Biochemist: Cystatin-2 from Ornithodoros moubata offers an exposed strand beside a helix, with greasy and charged side chains intermixed. How does a binder make up for the water it displaces there?

The target sequence is QDPTEARFLELAHFATSSQTEGREFYDTVVTVKEVETQVVAGMNYKLTIEISPSVCKIGEVQYSAEQCVPKDAQQKSTCVAVIYHVPW

The starting 88-residue minibinder is GERYIIVAIMNERGEPLLIFVRRDPEGRLGYIFVWRRDGREIRRLRLVDPSREDLYEALAEILEPFLGADEIDEELVRAVLEALEEFQ

Modelled complex:
Amino acid sequence: QDPTEARFLELAHFATSSQTEGREFYDTVVTVKEVETQVVAGMNYKLTIEISPSVCKIGEVQYSAEQCVPKDAQQKSTCVAVIYHVPW
Amino acid sequence: GERYIIVAIMNERGEPLLIFVRRDPEGRLGYIFVWRRDGREIRRLRLVDPSREDLYEALAEILEPFLGADEIDEELVRAVLEALEEFQ
């Protein structure tokens, strides 16, 4: 899969912005490095992404991929996000 | 940086079940399951260093009402469990 497609970046932002447990600032997506597709009772995507703490404080601003830029893009972590879409 | 896994499963209503896996500073695996509907948390489960059986049971327990199925799809449960375990 081509990791530069907009739909994967959108999924990455969805997954990253959803992880707020124990954090003060939203993490945001720096890079989608790899995308894998699996068929398991539907469709899933496995995204290997680089993330970094953003300038957006959780609870004070709404997450926005455009506004929540990295504080320091050189300070990054690798995360794997798996997204299952169960068709009906 | 810290590595963690995010699994997102979307049901027929478009609601996400989010599963977060990370290691605490002591090296223990923490799993957090969060089902949200319209921005509200419907259910949350937290497990620390669970056995594979405990993890399977927790996943099955939350997936059954989440998918609204009369029966649980064991292939889906197993596949999600394997995805959660692959990145440990």
């Amino acid at each position: 899969q081509d990791p530069t497609e907009a739909r994967f970046l959108e999924l990455a932002h969805f997954a990253t912005s959803s992880q707020t447990e124990g954090r003060e600032f939203y993490d945001t997506v720096v890079t989608v490095k790899e995308v894998e597709t699996q068929v398991v009772a539907g469709m899933n995507y496995k995204l290997t992404i680089e993330i970094s703490p953003s300038v957006c404080k959780i609870g004070e601003v709404q997450y926005s991929a455009e506004q929540c830029v990295p504080k320091d893009a050189q300070q990054k972590s690798t995360c794997v996000a798996v997204i299952y879409h169960v068709p009906w | 940086g810290e590595r963690y896994i995010i699994v997102a499963i979307m049901n027929e209503r478009g609601e996400p079940l989010l599963i977060f896996v990370r290691r605490d500073p002591e090296g223990r695996l923490g799993y957090i399951f969060v089902w949200r509907r319209d921005g509200r948390e419907i259910r949350r489960l937290r497990l620390v260093d669970p056995s594979r059986e405990d993890l399977y049971e927790a996943l099955a327990e939350i997936l059954e009402p989440f998918l609204g199925a009369d029966e649980i799809d064991e292939e889906l449960v197993r596949a999600v469990l394997e995805a959660l375990e692959e990145f440990q």

Structural biologist: It needs complementary hydrogen bonds and packing, and here binder strand 1 pairs with the target's strand. All structures and binding effects we discuss are computed predictions, not laboratory measurements.

Biochemist: Take R3P in a loop and P16N in strand 2, where the old residues graze target T78 and F14, respectively. Keep or toss?

Structural biologist: Keep; predicted binding improves slightly, making this candidate the baseline we build on. Binder N16 rests against target F14, which may help, while P3 still only grazes target T78.

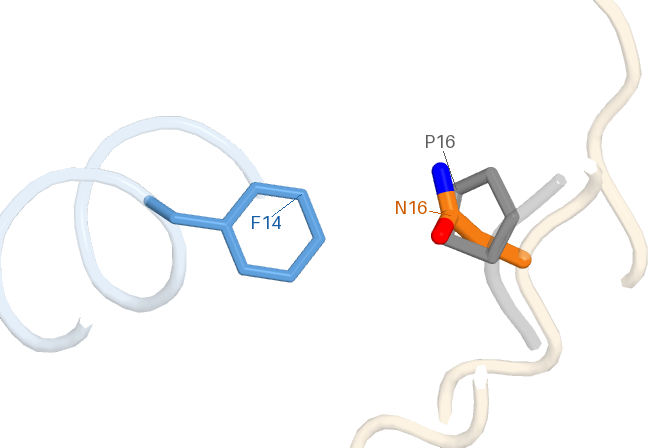
P16N is shown beside target F14, with the old side chain gray, the new one orange and the target residue blue. The close-ups each come from a single predicted structure, whose polar contacts are dashed; the discussion ignores those that don't recur across predictions.

Biochemist: In strand 1, I5 brushes target V80, and M10 makes backbone hydrogen bonds with target Y84 and V86. How do I5L and M10I alter the interaction?

Structural biologist: The modelled interaction is enhanced, so both stay. L5 packs against target V80, and I10 keeps the backbone bonds while meeting target F14 and H85. Added nonpolar contact from either could be responsible.

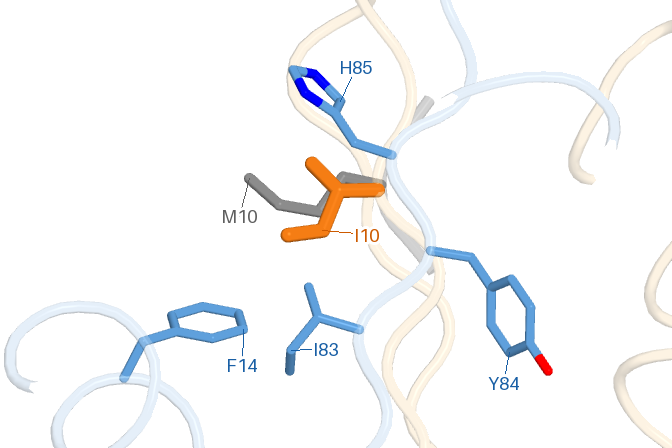
M10I is shown with target F14, I83, Y84 and H85.

Biochemist: In helix 2, A79 touches target V40 and bonds through its backbone to target Y84, which A83 grazes. L81 has no lasting contact. Does the A79N, L81I, A83E candidate hold on more tightly?

Structural biologist: Yes, by prediction, and it becomes the baseline. N79 packs and hydrogen-bonds with target Y84, while E83 lies against target V82 and forms a salt bridge with target K46. Matching those polar groups plausibly helps.

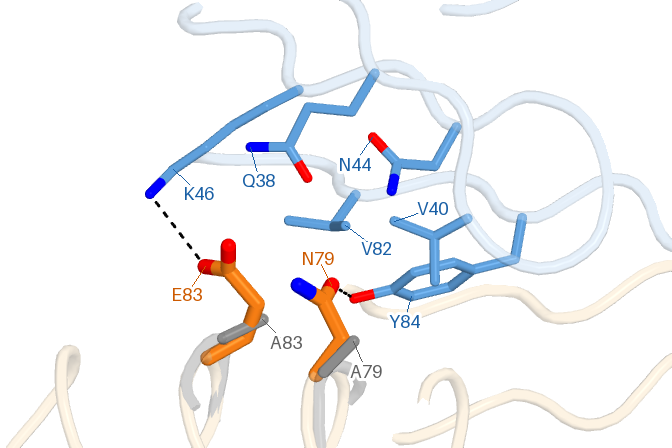
A79N and A83E are shown with target V40, K46, V82 and Y84.

Biochemist: Should I prioritize A8V, N11L and E12P? In strand 1, A8 touches target I83 and N11 skims target V86 and W88. Loop residue E12 hydrogen-bonds to target H85 and contacts P87 and W88.

Structural biologist: No; expected binding falls below the baseline. V8 adds target F14 and A15, and L11 meets target V86, but P12 loses the bond to target H85. That loss, or crowding at position 8, could outweigh the extra packing.

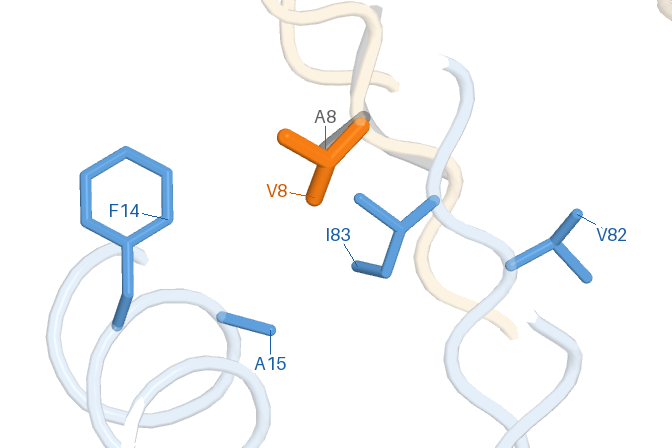
A8V is shown with target F14, A15, V82 and I83.

Biochemist: How does binding shift with N79A and E83A, given that N79 bonds to target Y84 and E83 pairs with target K46?

Structural biologist: It shifts downward in the prediction, so the baseline stands. A79 regains its backbone bond to target Y84, but A83 cannot form the salt bridge. Since binder I81 remains, the N79 and E83 pair appears to matter in itself.

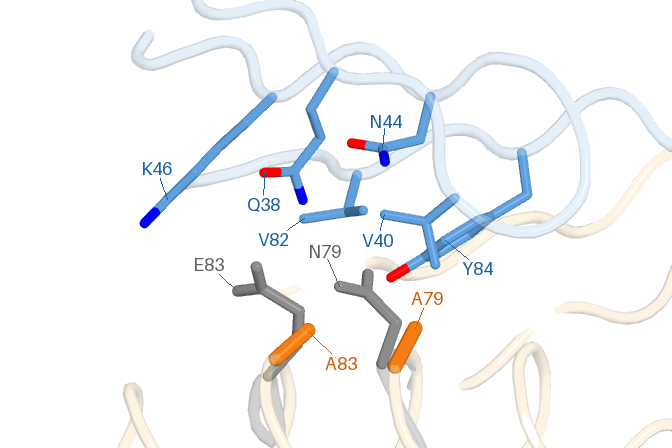
N79A and E83A are shown with target V40, K46, V82 and Y84.

Biochemist: P3 lightly touches target T78, and R36 in strand 3 brushes target S18. P3Y with R36T: keep or toss?

Structural biologist: Toss; computed binding worsens greatly. Y3 packs against target T78, T36 has no stable contact, and binder Y4 loses target D27, I51 and C79. The start of the strand may rearrange, but these contacts don't explain so large a drop.

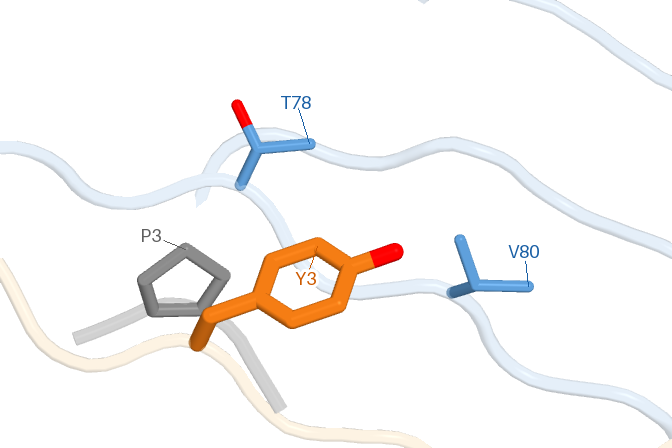
P3Y is shown with target T78 and V80.

Biochemist: What do Y4V and I10Q do to the interaction? In strand 1, Y4 sits against target Q19, I51 and C79 and hydrogen-bonds to target D27, while I10 touches target F14 and H85.

Structural biologist: They leave the predicted interaction about the same and aren't adopted. V4 keeps target C79, and Q10 meets target V86 and P87. Both retain backbone pairing, which may make their side chains negotiable.

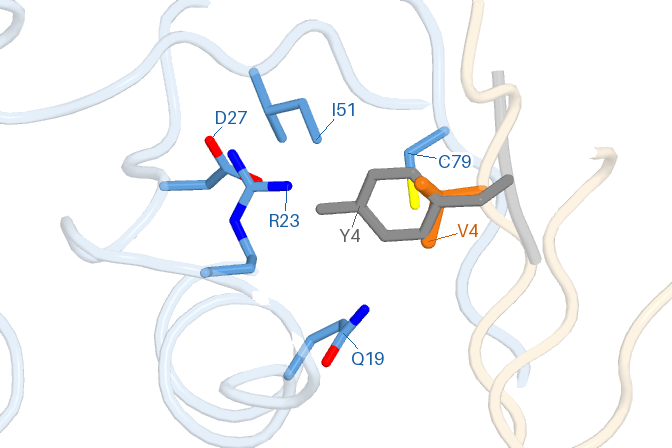
Y4V is shown with target Q19, D27, I51 and C79.

Biochemist: L67 in helix 1 grazes target W88, and L76 in helix 2 rests on target A41. Do L67I and L76M tighten the grip?

Structural biologist: Seemingly not; the modelled grip loosens, so both leucines stay. I67 packs against target W88, but M76 only skims target Y84 and V86, and binder N79 loses its hydrogen bond. Helix 2 may sit less snugly.

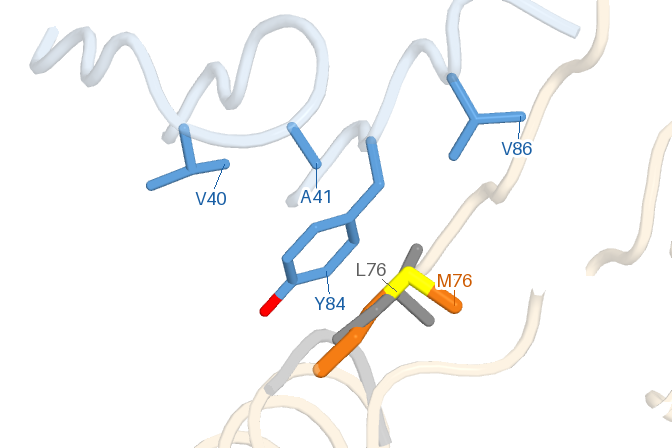
L76M is shown with target V40, A41, Y84 and V86.

Biochemist: Should I prioritize E12D with L67V? E12 contacts target H85, P87 and W88, and binder L67 just reaches that tryptophan.

Structural biologist: No, deprioritize it; predicted binding falls. V67 packs against target W88, while D12 keeps its bond to target H85 but loses the packing. Aspartate may be too short, though the valine could equally be responsible.

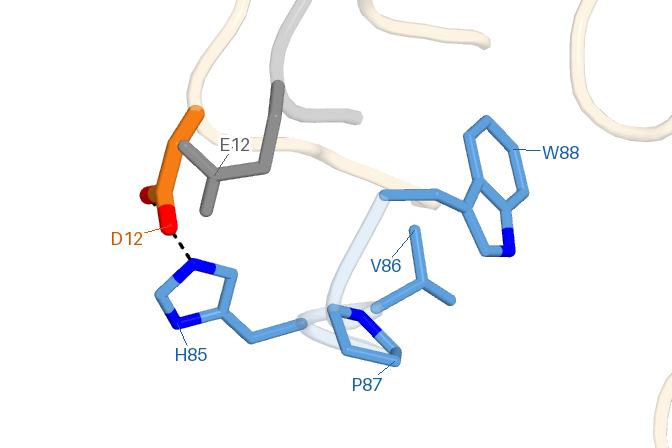
E12D is shown with target H85, V86, P87 and W88.

Biochemist: L18 in strand 2 touches target S18, and I32 in strand 3 touches target E21. How does binding shift with L18F and I32T?

Structural biologist: It shifts sharply upward in the prediction, giving a new baseline. Binder F18 spans target F14 and S18, while T32 makes no lasting contact. Binder A8 and N16 also settle against target F14. The added ring plausibly completes a cluster on the target helix, although neither substitution appears alone.

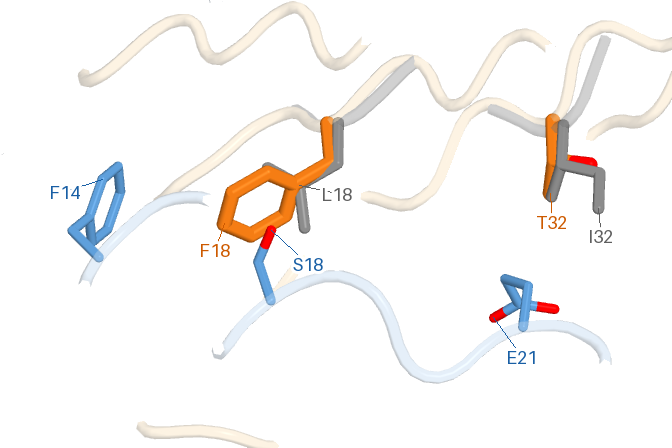
L18F and I32T are shown with target F14, S18 and E21.

Biochemist: Y4P with I10P: keep or toss? Y4 still contacts target Q19, D27, I51 and C79, and I10 touches target F14 while pairing with the target backbone.

Structural biologist: Either; computed binding is essentially unaffected, and the baseline stays. P4 keeps a backbone bond to target V80, while P10 trades its bonds for packing against target Y84 and H85. Proline lacks an amide hydrogen to donate, so the contacts don't readily explain this tolerance.

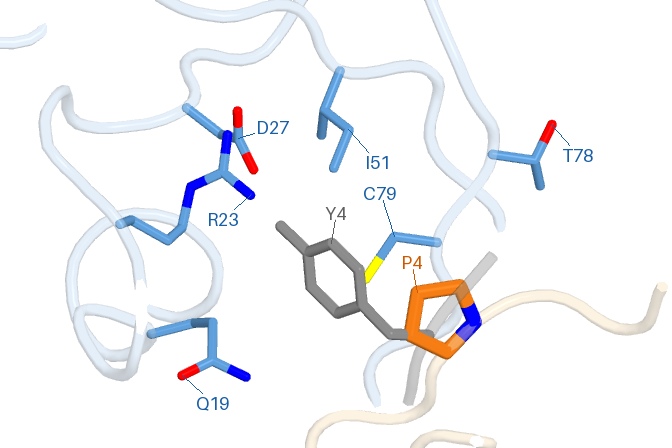
Y4P is shown with target Q19, D27, I51, T78 and C79.

Biochemist: E12 lies against target P87 and W88, and E83 against target K46 and V82. How do E12R and E83A alter the interaction?

Structural biologist: The predicted interaction is diminished, so neither is kept. R12 preserves the loop's contacts, but A83 merely brushes target Y84. Losing the salt bridge is a likely cause, though the charge reversal may contribute.

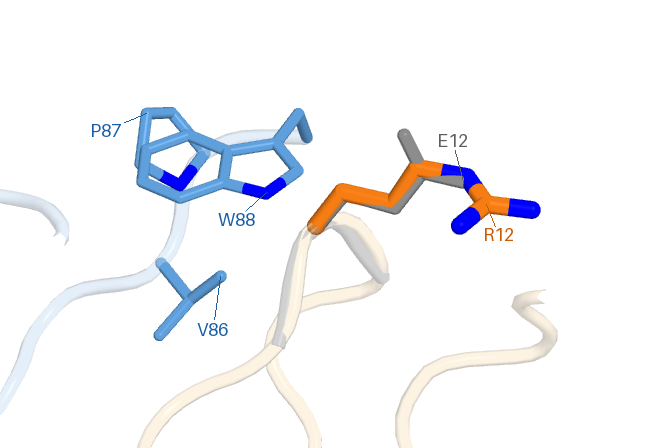
E12R is shown with target V86, P87 and W88.

Biochemist: Does Y4E with E12R hold on more tightly? It replaces the ring against target Q19, I51 and C79, and the glutamate against target P87 and W88.

Structural biologist: Seemingly not; its modelled grip loosens, and the baseline remains. E4 forms a salt bridge with target R23 but approaches target D27, while R12 loses target W88. Repulsion between the acids, the altered loop, or both may be to blame.

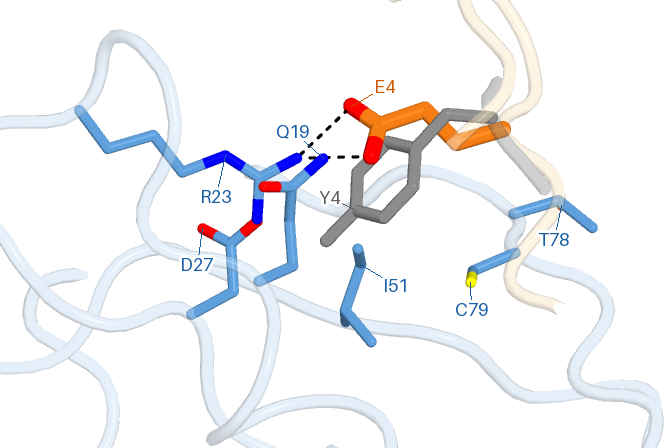
Y4E is shown with target Q19, R23, D27, I51 and C79.

Biochemist: Should I prioritize V7L with I10Q? These strand 1 residues currently touch target Y84 and F14, respectively.

Structural biologist: No particular reason; expected binding is about level, so neither carries forward. L7 adds target V82, while Q10 loses target F14 but keeps its backbone bonds. Position 10 again looks permissive.

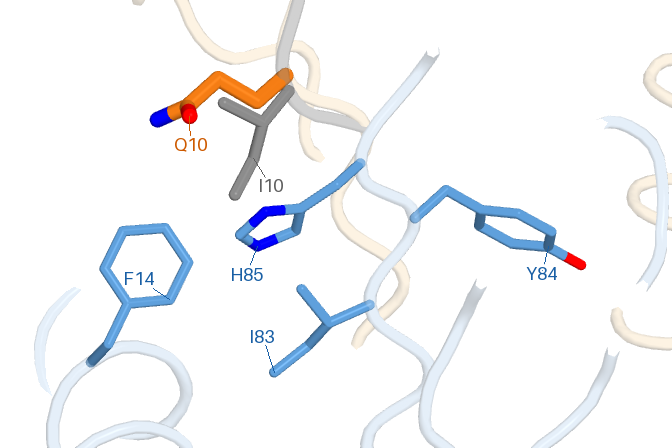
I10Q is shown with target F14, I83, Y84 and H85.

Biochemist: A8 nestles against target F14 and I83, and L67 now against target V86. How does binding shift with A8Y and L67I?

Structural biologist: Predicted binding shifts steeply downward, so both are dropped. Y8 keeps alanine's partners, but binder I10 and N16 lose target F14, and I67 only grazes target V86 and W88. Tyrosine may crowd the cluster, though I67 could share the blame.

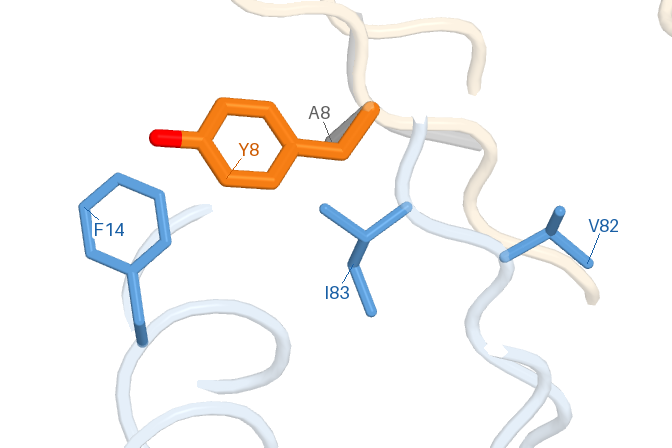
A8Y is shown with target F14, V82 and I83.

Biochemist: Which candidate is best overall?

Structural biologist: The one carrying R3P, I5L, M10I, P16N, L18F, I32T, A79N, L81I and A83E. It is predicted to bind far better than the start, with a confidently modelled interface.

Its sequence is GEPYLIVAIINERGENLFIFVRRDPEGRLGYTFVWRRDGREIRRLRLVDPSREDLYEALAEILEPFLGADEIDEELVRNVIEELEEFQ

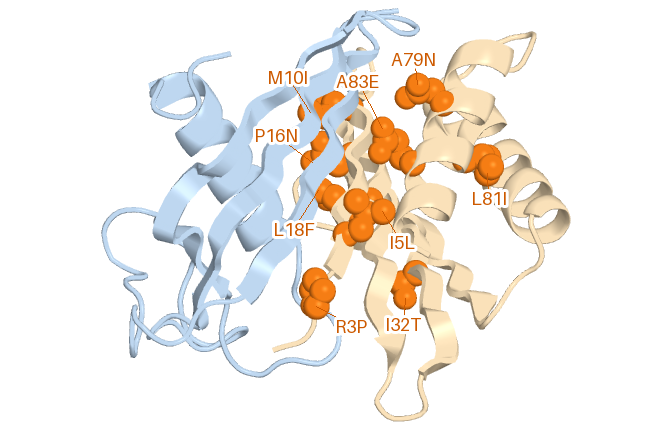
The final complex is shown with the target pale blue, the binder pale orange and side chains that differ from the start as orange spheres.

Biochemist: So what does this target want from a binder?

Structural biologist: The predictions favor a strand paired with target V80, V82 and Y84 through binder I6 and A8, with position 8 kept small. They favor aromatic F18 against target F14, accompanied by binder T32. On helix 2, they favor polar N79 at target Y84 and acidic E83 at target K46.

Binder positions 4 and 10 tolerate variety, though an acid near target D27 is suspect. Avoid bulk at position 8, and be wary of replacing binder E12, L67 or L76, or P3 and R36 together. Each of those changes accompanies weaker predicted binding, although always alongside another substitution.